User: How can a nanobody grip a largely helical surface where acidic side chains and arginines surround a few hydrophobic residues? The target is 7,8-dihydroneopterin aldolase from Balneolales.

Target sequence: MECITIKNLRFHAGHGYFPAEREKGNDFEVDITIWLELEAAATGDDLAATIDYGEAAEIAGDIMNGEPVKLVETLLYRIGESLTRAYPKAENIEVAVRKLNPPMEPSCEFTEVRSRWPRL

Starting nanobody: QVQLQESGGGLVQAGGSLRLSCAASGRTYLLGSMGWFRKAPGKEREFVAAIDWFDGSTYYADSVKGRFAFSRDNAKNTVYLQMNSLKPEDTAVYYCVAARAGRSPSDFSSKYSYWGQGTQVTVSS

Predicted structure:
């Protein structure tokens, strides 16, 4: 079983718990991995038998560039639910959302939430 | 992209009920909310009701609270507006509307990119 991967989709947006975060914004990365059978698409040169990764990125972008939310978990769940509706043929969909250089002590490069659909 | 098709309009006596339906087709996975607006002669379009696709929250204009009920059937990508205790001032063309994910339902008129053709509701006295 093959997968299609979109790595490090980048966004600047006002998601965050603290007011200063909403004012200045934070930097985010999104990873999307979709597992599905690709043999039919590959052997038939058939776009209809695969997924449009540009569309997957558009789905993530609608949420990431949309109305601010407080929690990265909210972004993760909305992206995962939307992708699941879009790609019912996928065996599995994994999403990760990273908040880069988060405002915390001790400091770290990023925090990440990650989940897979269907969820256990 | 997304197509919306309304049904269920018609003529009804004051105090009566109607149920409007709106079926969404096409790229429905892009949607984050659906709702209803209405346009009466000589008046501006007015928000009636909306539902958030992710958490199911419903919103109503004050003029219809307690009389209208919004519901959906996720399996069919269909929403309903049950209109009870209808008044002559409810007479209007009713439009189904939808917005992409990430849009807030609170600023309704400018956020909705998808509009149905409208269905006439006439409430006689």
């Amino acid at each position: 079983m093959e997968c299609i991967t979109i790595k490090n989709l980048r966004f600047h947006a006002g998601h965050g718990y603290f007011p200063a975060e909403r004012e200045k914004g934070n930097d985010f990365e999104v990873d999307i991995t979709i597992w599905l059978e690709l043999e039919a698409a590959a052997t038939g040169d058939d776009l209809a038998a695969t997924i449009d990764y540009g569309e997957a990125a558009e789905i993530a972008g609608d949420i990431m560039n949309g109305e601010p939310v407080k929690l990265v978990e909210t972004l993760l769940y909305r992206i995962g639910e939307s992708l699941t509706r879009a790609y019912p043929k996928a065996e599995n969909i994994e999403v990760a959302v990273r908040k880069l250089n988060p405002p915390m002590e001790p400091s770290c490069e990023f925090t990440e939430v990650r989940s897979r659909w269907p969820r256990l | 992209q997304v197509q919306l098709q309304e049904s269920g309009g018609g003529l009804v006596q004051a105090g009566g009920s109607l149920r409007l339906s709106c079926a969404a087709s096409g790229r429905t996975y892009l949607l984050g909310s659906m709702g209803w607006f209405r346009k009466a002669p000589g008046k501006e379009r007015e928000f009636v009701a909306a539902i958030d696709w992710f958490d199911g929250s419903t919103y109503y204009a004050d003029s219809v609270k307690g009389r209208f009920a919004f519901s959906r059937d996720n399996a069919k990508n269909t929403v309903y507006l049950q209109m009870n205790s209808l008044k002559p001032e409810d007479t209007a063309v009713y439009y189904c509307v939808a917005a992409r994910a990430g849009r807030s339902p609170s600023d309704f008129s400018s956020k909705y990119s998808y509009w149905g053709q409208g269905t006439q509701v006439t409430v006689s006295s």

Advisor: Covering charged groups strips away their water, so a binder must offer them partners while fitting the nonpolar surface between them. All structures and binding effects here are computed predictions, not measurements. Every swap is made in the parent, meaning the best nanobody so far.

User: Binder G102, in CDR3, shares a backbone-to-backbone hydrogen bond with target E67. Is the binder improved by G102K?

Advisor: It appears not; predicted binding worsens sharply. No reliable bound arrangement emerges. Glycine may permit a backbone shape or close approach that lysine cannot.

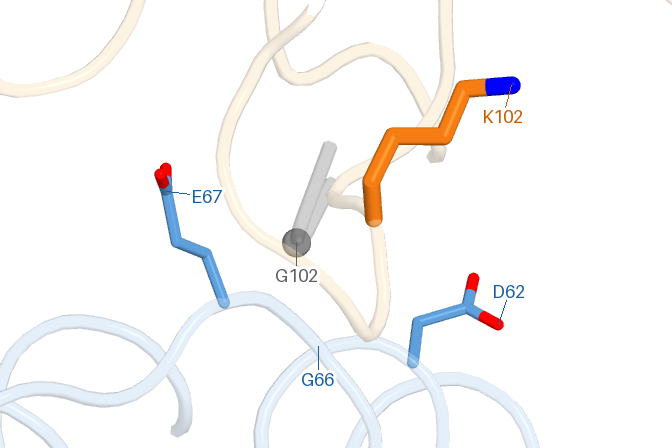
G102K is overlaid on the parent's pose near target D62, G66 and E67, with the old side chain gray, the new one orange and target residues blue. Throughout, dashed lines are the polar contacts of just the one model drawn; the discussion ignores those that don't recur across predictions.

User: Binder L31, in CDR1, grazes target R85. Is it true that L31P would leave binding unaffected?

Advisor: No, predicted binding drops, and the nanobody's placement becomes uncertain. Proline restricts the backbone and removes its amide hydrogen, which may distort the loop.

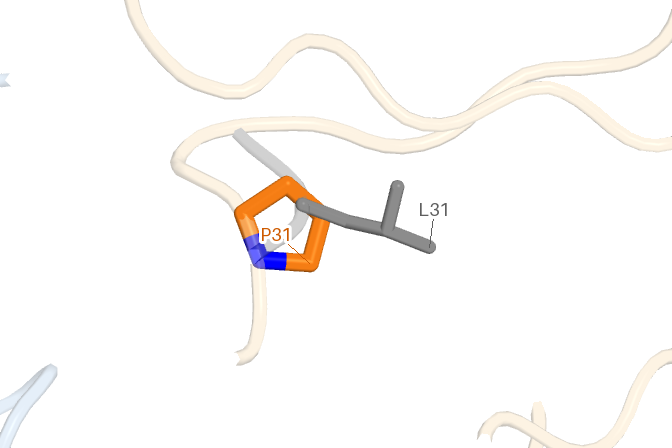
L31P is shown with no target residue near enough to draw.

User: Binder Y29, in CDR1, hydrogen-bonds to target E55 and rests against E55, I59, R85 and A86. Would Y29L be worth keeping?

Advisor: No, modelled binding declines steeply, with no dependable complex. Leucine probably cannot replace tyrosine's combination of a broad ring and a polar tip.

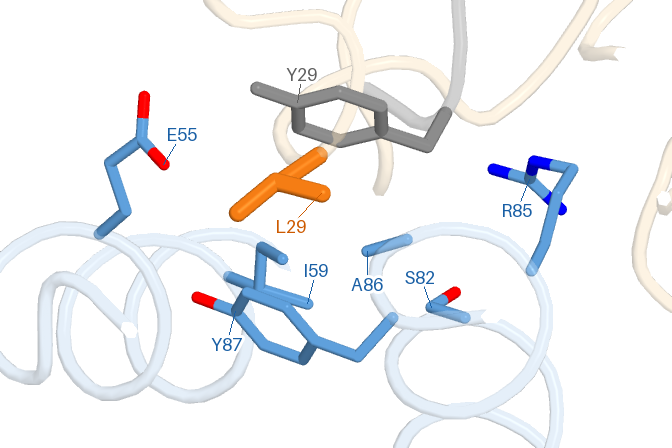
Y29L is shown with target E55, I59, S82, R85, A86 and Y87.

User: Binder F108, in CDR3, has no lasting target contact. Is F108D expected to enhance or reduce affinity?

Advisor: It is expected to enhance it, and this design becomes the parent. Aspartate makes no lasting contact either, so the contacts do not explain the gain.

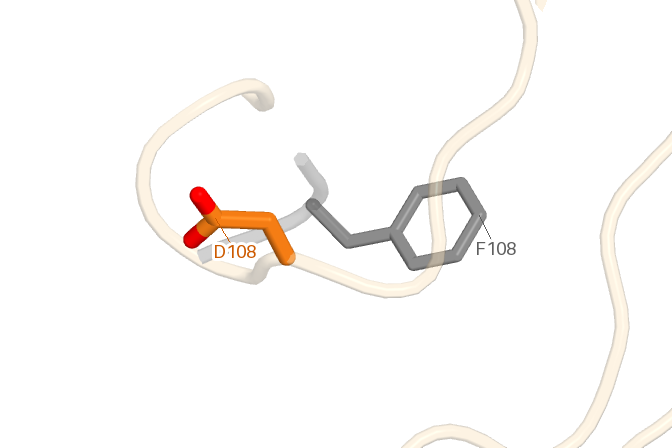
F108D is shown with no target residue within drawing range.

User: Binder F54, in CDR2, lies against target R78 and E81, while binder R100, in CDR3, forms salt bridges with target E58 and D62. Does F54P+R100K improve the binder?

Advisor: It appears not; predicted binding is far worse, with no trustworthy placement. Proline may disrupt packing, and lysine may bridge the acids less well than arginine's broad charged group, but these effects cannot be separated.

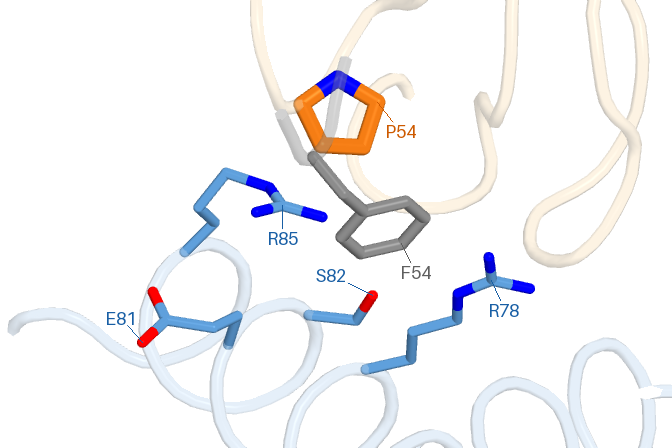
F54P is shown with target R78, E81, S82 and R85.

User: Would F54W alone, at that same contact with target R78 and E81, leave binding unaffected?

Advisor: No, computed binding falls sharply, and the complex is poorly defined. Aromatic character is apparently insufficient; tryptophan may be too bulky here.

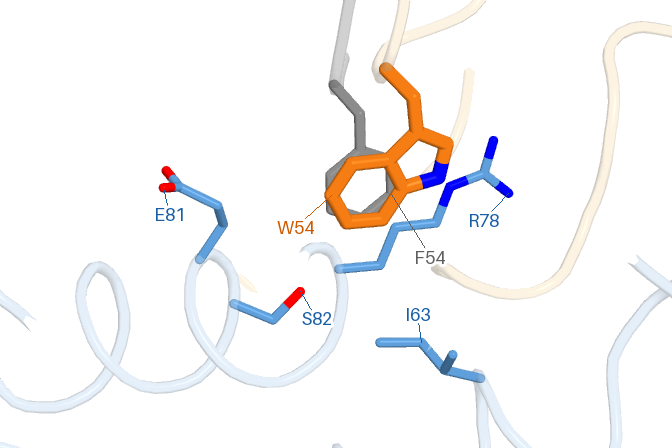
F54W is shown with target I63, R78, E81 and S82.

User: Binder T28, in CDR1, has no consistent target partner, while binder F54 still meets target R78 and E81. Would T28W+F54D be worth adopting?

Advisor: No, predicted binding declines greatly, leaving no credible pose. Neither swap is isolated, though every design replacing F54 fares badly, suggesting that its ring suits the long side chains beneath it.

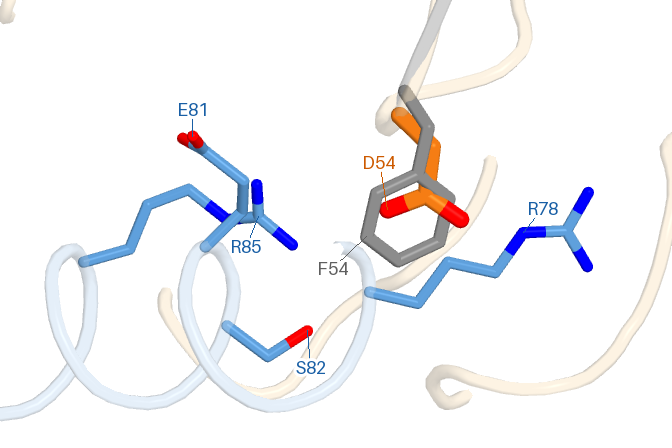
F54D is shown with target R78, E81, S82 and R85.

User: Y29A removes the ring that meets target E55, I59, R85 and A86. Is it expected to enhance or reduce affinity?

Advisor: It is expected to reduce it. Alanine still touches target E55 and A86 but loses the hydrogen bond and remaining packing. New packing, by binder F54 on target Y77 and binder R100 on target D62, apparently cannot compensate. The contacts do not explain why alanine costs less than leucine.

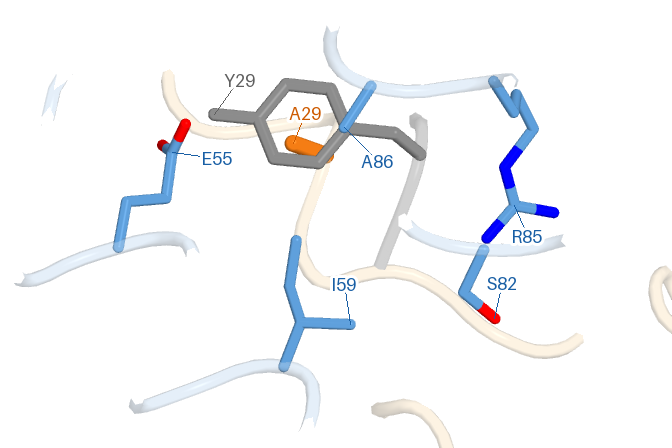
Y29A is shown with target E55, I59, S82, R85 and A86.

User: Binder S104, in CDR3, makes hydrogen bonds with target E67, including through backbone. Is the binder improved by S104N?

Advisor: It appears so in the predictions, and S104N joins F108D in the parent. Asparagine preserves the hydrogen bonding and also nestles against target E67. Its larger amide probably adds contact while staying polar enough for this loop.

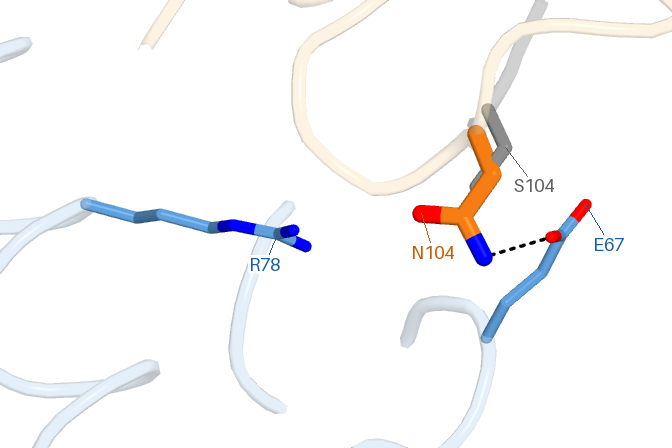
S104N is shown with target E67 and R78.

User: Binder R103, in CDR3, forms a salt bridge with target E67. Is it true that R103S would leave binding unaffected?

Advisor: Yes, predicted binding is essentially unaffected, so the parent stays. Serine only brushes target E67. The bridge may add little because neighboring binder residues already hold that glutamate.

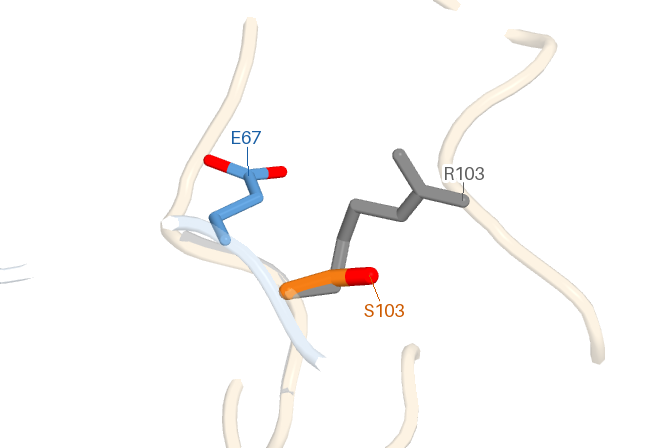
R103S is shown with target E67.

User: Binder L30, in CDR1, lightly touches target I59 and D62. Would L30F be worth keeping?

Advisor: No, modelled binding declines. Phenylalanine presses against target E55, E58, I59 and D62, but more contact need not help: the ring may shield acids from water without pairing their charges.

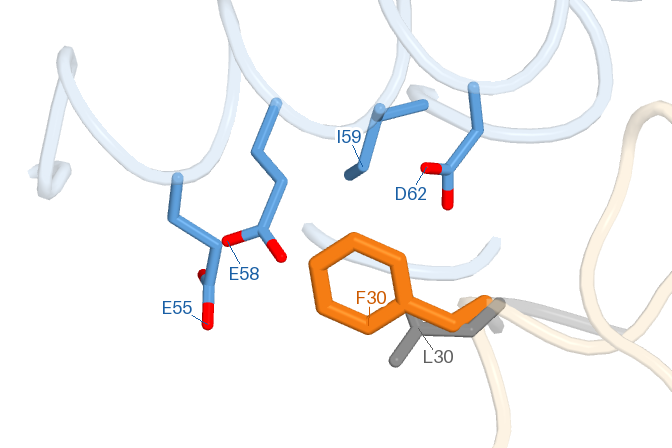
L30F is shown with target E55, E58, I59 and D62.

User: Returning to the arginine paired with target E67, is R103K expected to enhance or reduce affinity?

Advisor: It is expected to do neither, and the parent stays. The new lysine hardly reaches target E67 and binder N104 loses its packing there, but binder K111 gains a salt bridge to it, perhaps compensating.

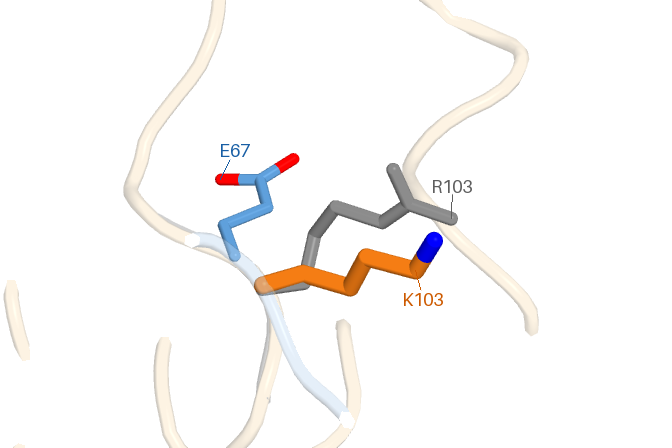
R103K is shown with target E67.

User: Binder R27, in CDR1, forms salt bridges with target E55 and E58. Does R27Y improve the binder?

Advisor: It appears not; predicted binding worsens greatly, and no convincing complex forms. These neighboring acids probably need a positive charge, which tyrosine lacks.

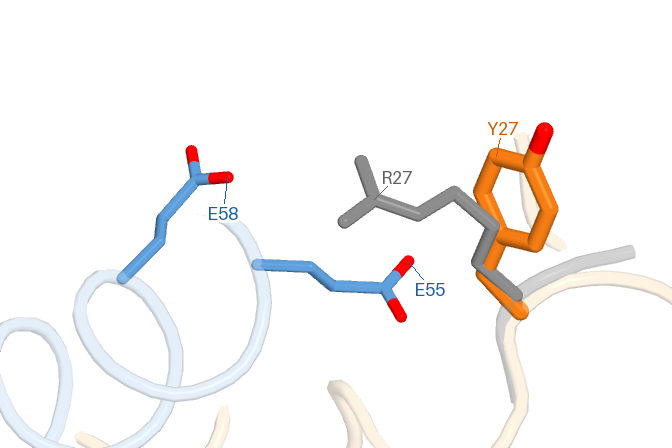
R27Y is shown with target E55 and E58.

User: R27H+Y29W replaces both that arginine and the tyrosine hydrogen-bonded to target E55. Would binding be unaffected?

Advisor: No, computed binding drops steeply. Histidine finds no stable partner, while tryptophan keeps the packing against target E55, I59, R85 and A86 but loses the hydrogen bond. Either loss of polar contact could contribute.

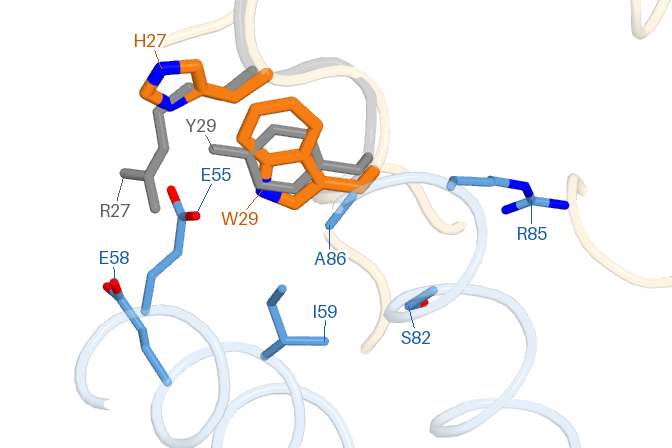
R27H+Y29W is shown with target E55, E58, I59, S82, R85 and A86.

User: Binder W53, in CDR2, skims target R85, and binder R103 still pairs with target E67. Would W53L+R103S be worth adopting?

Advisor: Yes, predicted binding improves, and both swaps enter the parent. Binder L53 makes a backbone hydrogen bond with target R85, while binder S103 just grazes target E67. Binder N104 gains a hydrogen bond to target R78, and binder K111 a salt bridge to target E67. The smaller leucine may let the loops settle closer. R103S alone changes little, which points to W53L or to the combination.

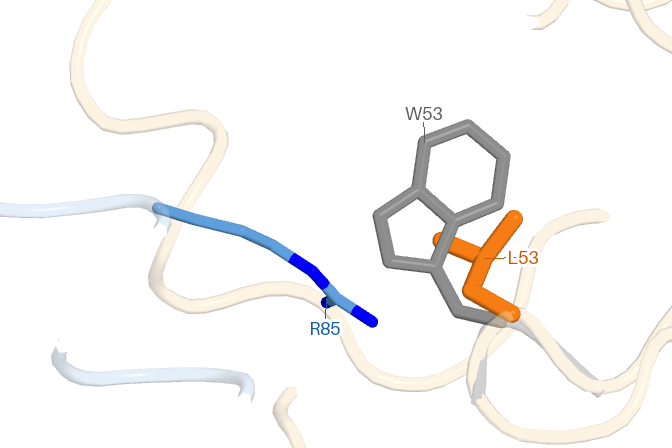
W53L is shown with target R85.

User: In CDR1, binder L30 brushes target I59 and D62, and binder G32 has no persistent contact. Is L30F+G32S expected to enhance or reduce affinity?

Advisor: It is expected to reduce it greatly. Phenylalanine again covers target E55, E58, I59 and D62, and serine finds no regular partner. Serine might strain the loop, but the parent has changed since L30F alone, so the larger loss cannot be pinned on G32S.

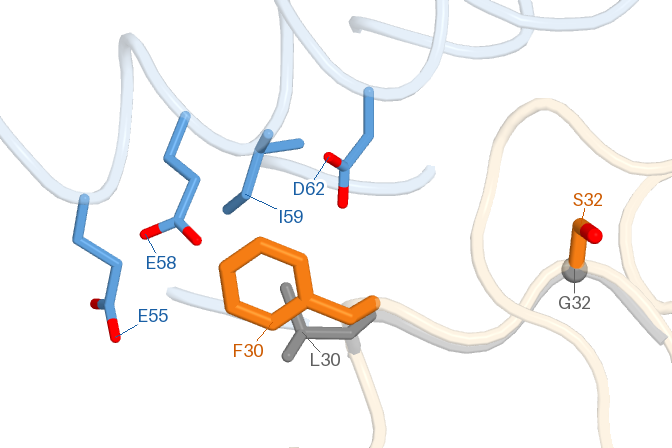
L30F+G32S is shown with target E55, E58, I59 and D62.

User: Which design is best overall?

Advisor: The one carrying W53L+R103S+S104N+F108D. It is predicted to bind far better than the starting nanobody, with moderate confidence in its interface.

Its sequence: QVQLQESGGGLVQAGGSLRLSCAASGRTYLLGSMGWFRKAPGKEREFVAAIDLFDGSTYYADSVKGRFAFSRDNAKNTVYLQMNSLKPEDTAVYYCVAARAGSNPSDDSSKYSYWGQGTQVTVSS

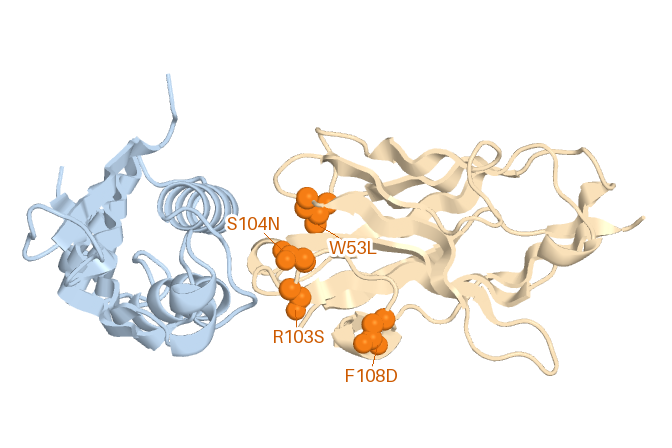
The whole final complex shows the target in pale blue and the binder in pale orange, with side chains that differ from the start as orange spheres.

User: What does this target want from a binder?

Advisor: The predictions favor arginines facing the acidic helix: binder R27 for target E55 and E58, and binder R100 for target E58 and D62. They also favor particular rings: tyrosine at binder position 29, bonding to target E55 and covering I59, R85 and A86, and phenylalanine at binder position 54 against target R78, E81 and R85.

Around target E67, they favor binder G102 for backbone pairing and the amide of binder N104, with binder K111 supplying charge; position 103 tolerates serine or lysine. Binder L31 and L53 add backbone hydrogen bonds with target R85, and binder A101 rests on target I63. Aspartate is favored at binder position 108 for reasons the contacts leave open.

The predictions argue against replacing binder R27, Y29, F54 or G102, putting proline at position 31, or pressing phenylalanine into the acidic patch from position 30.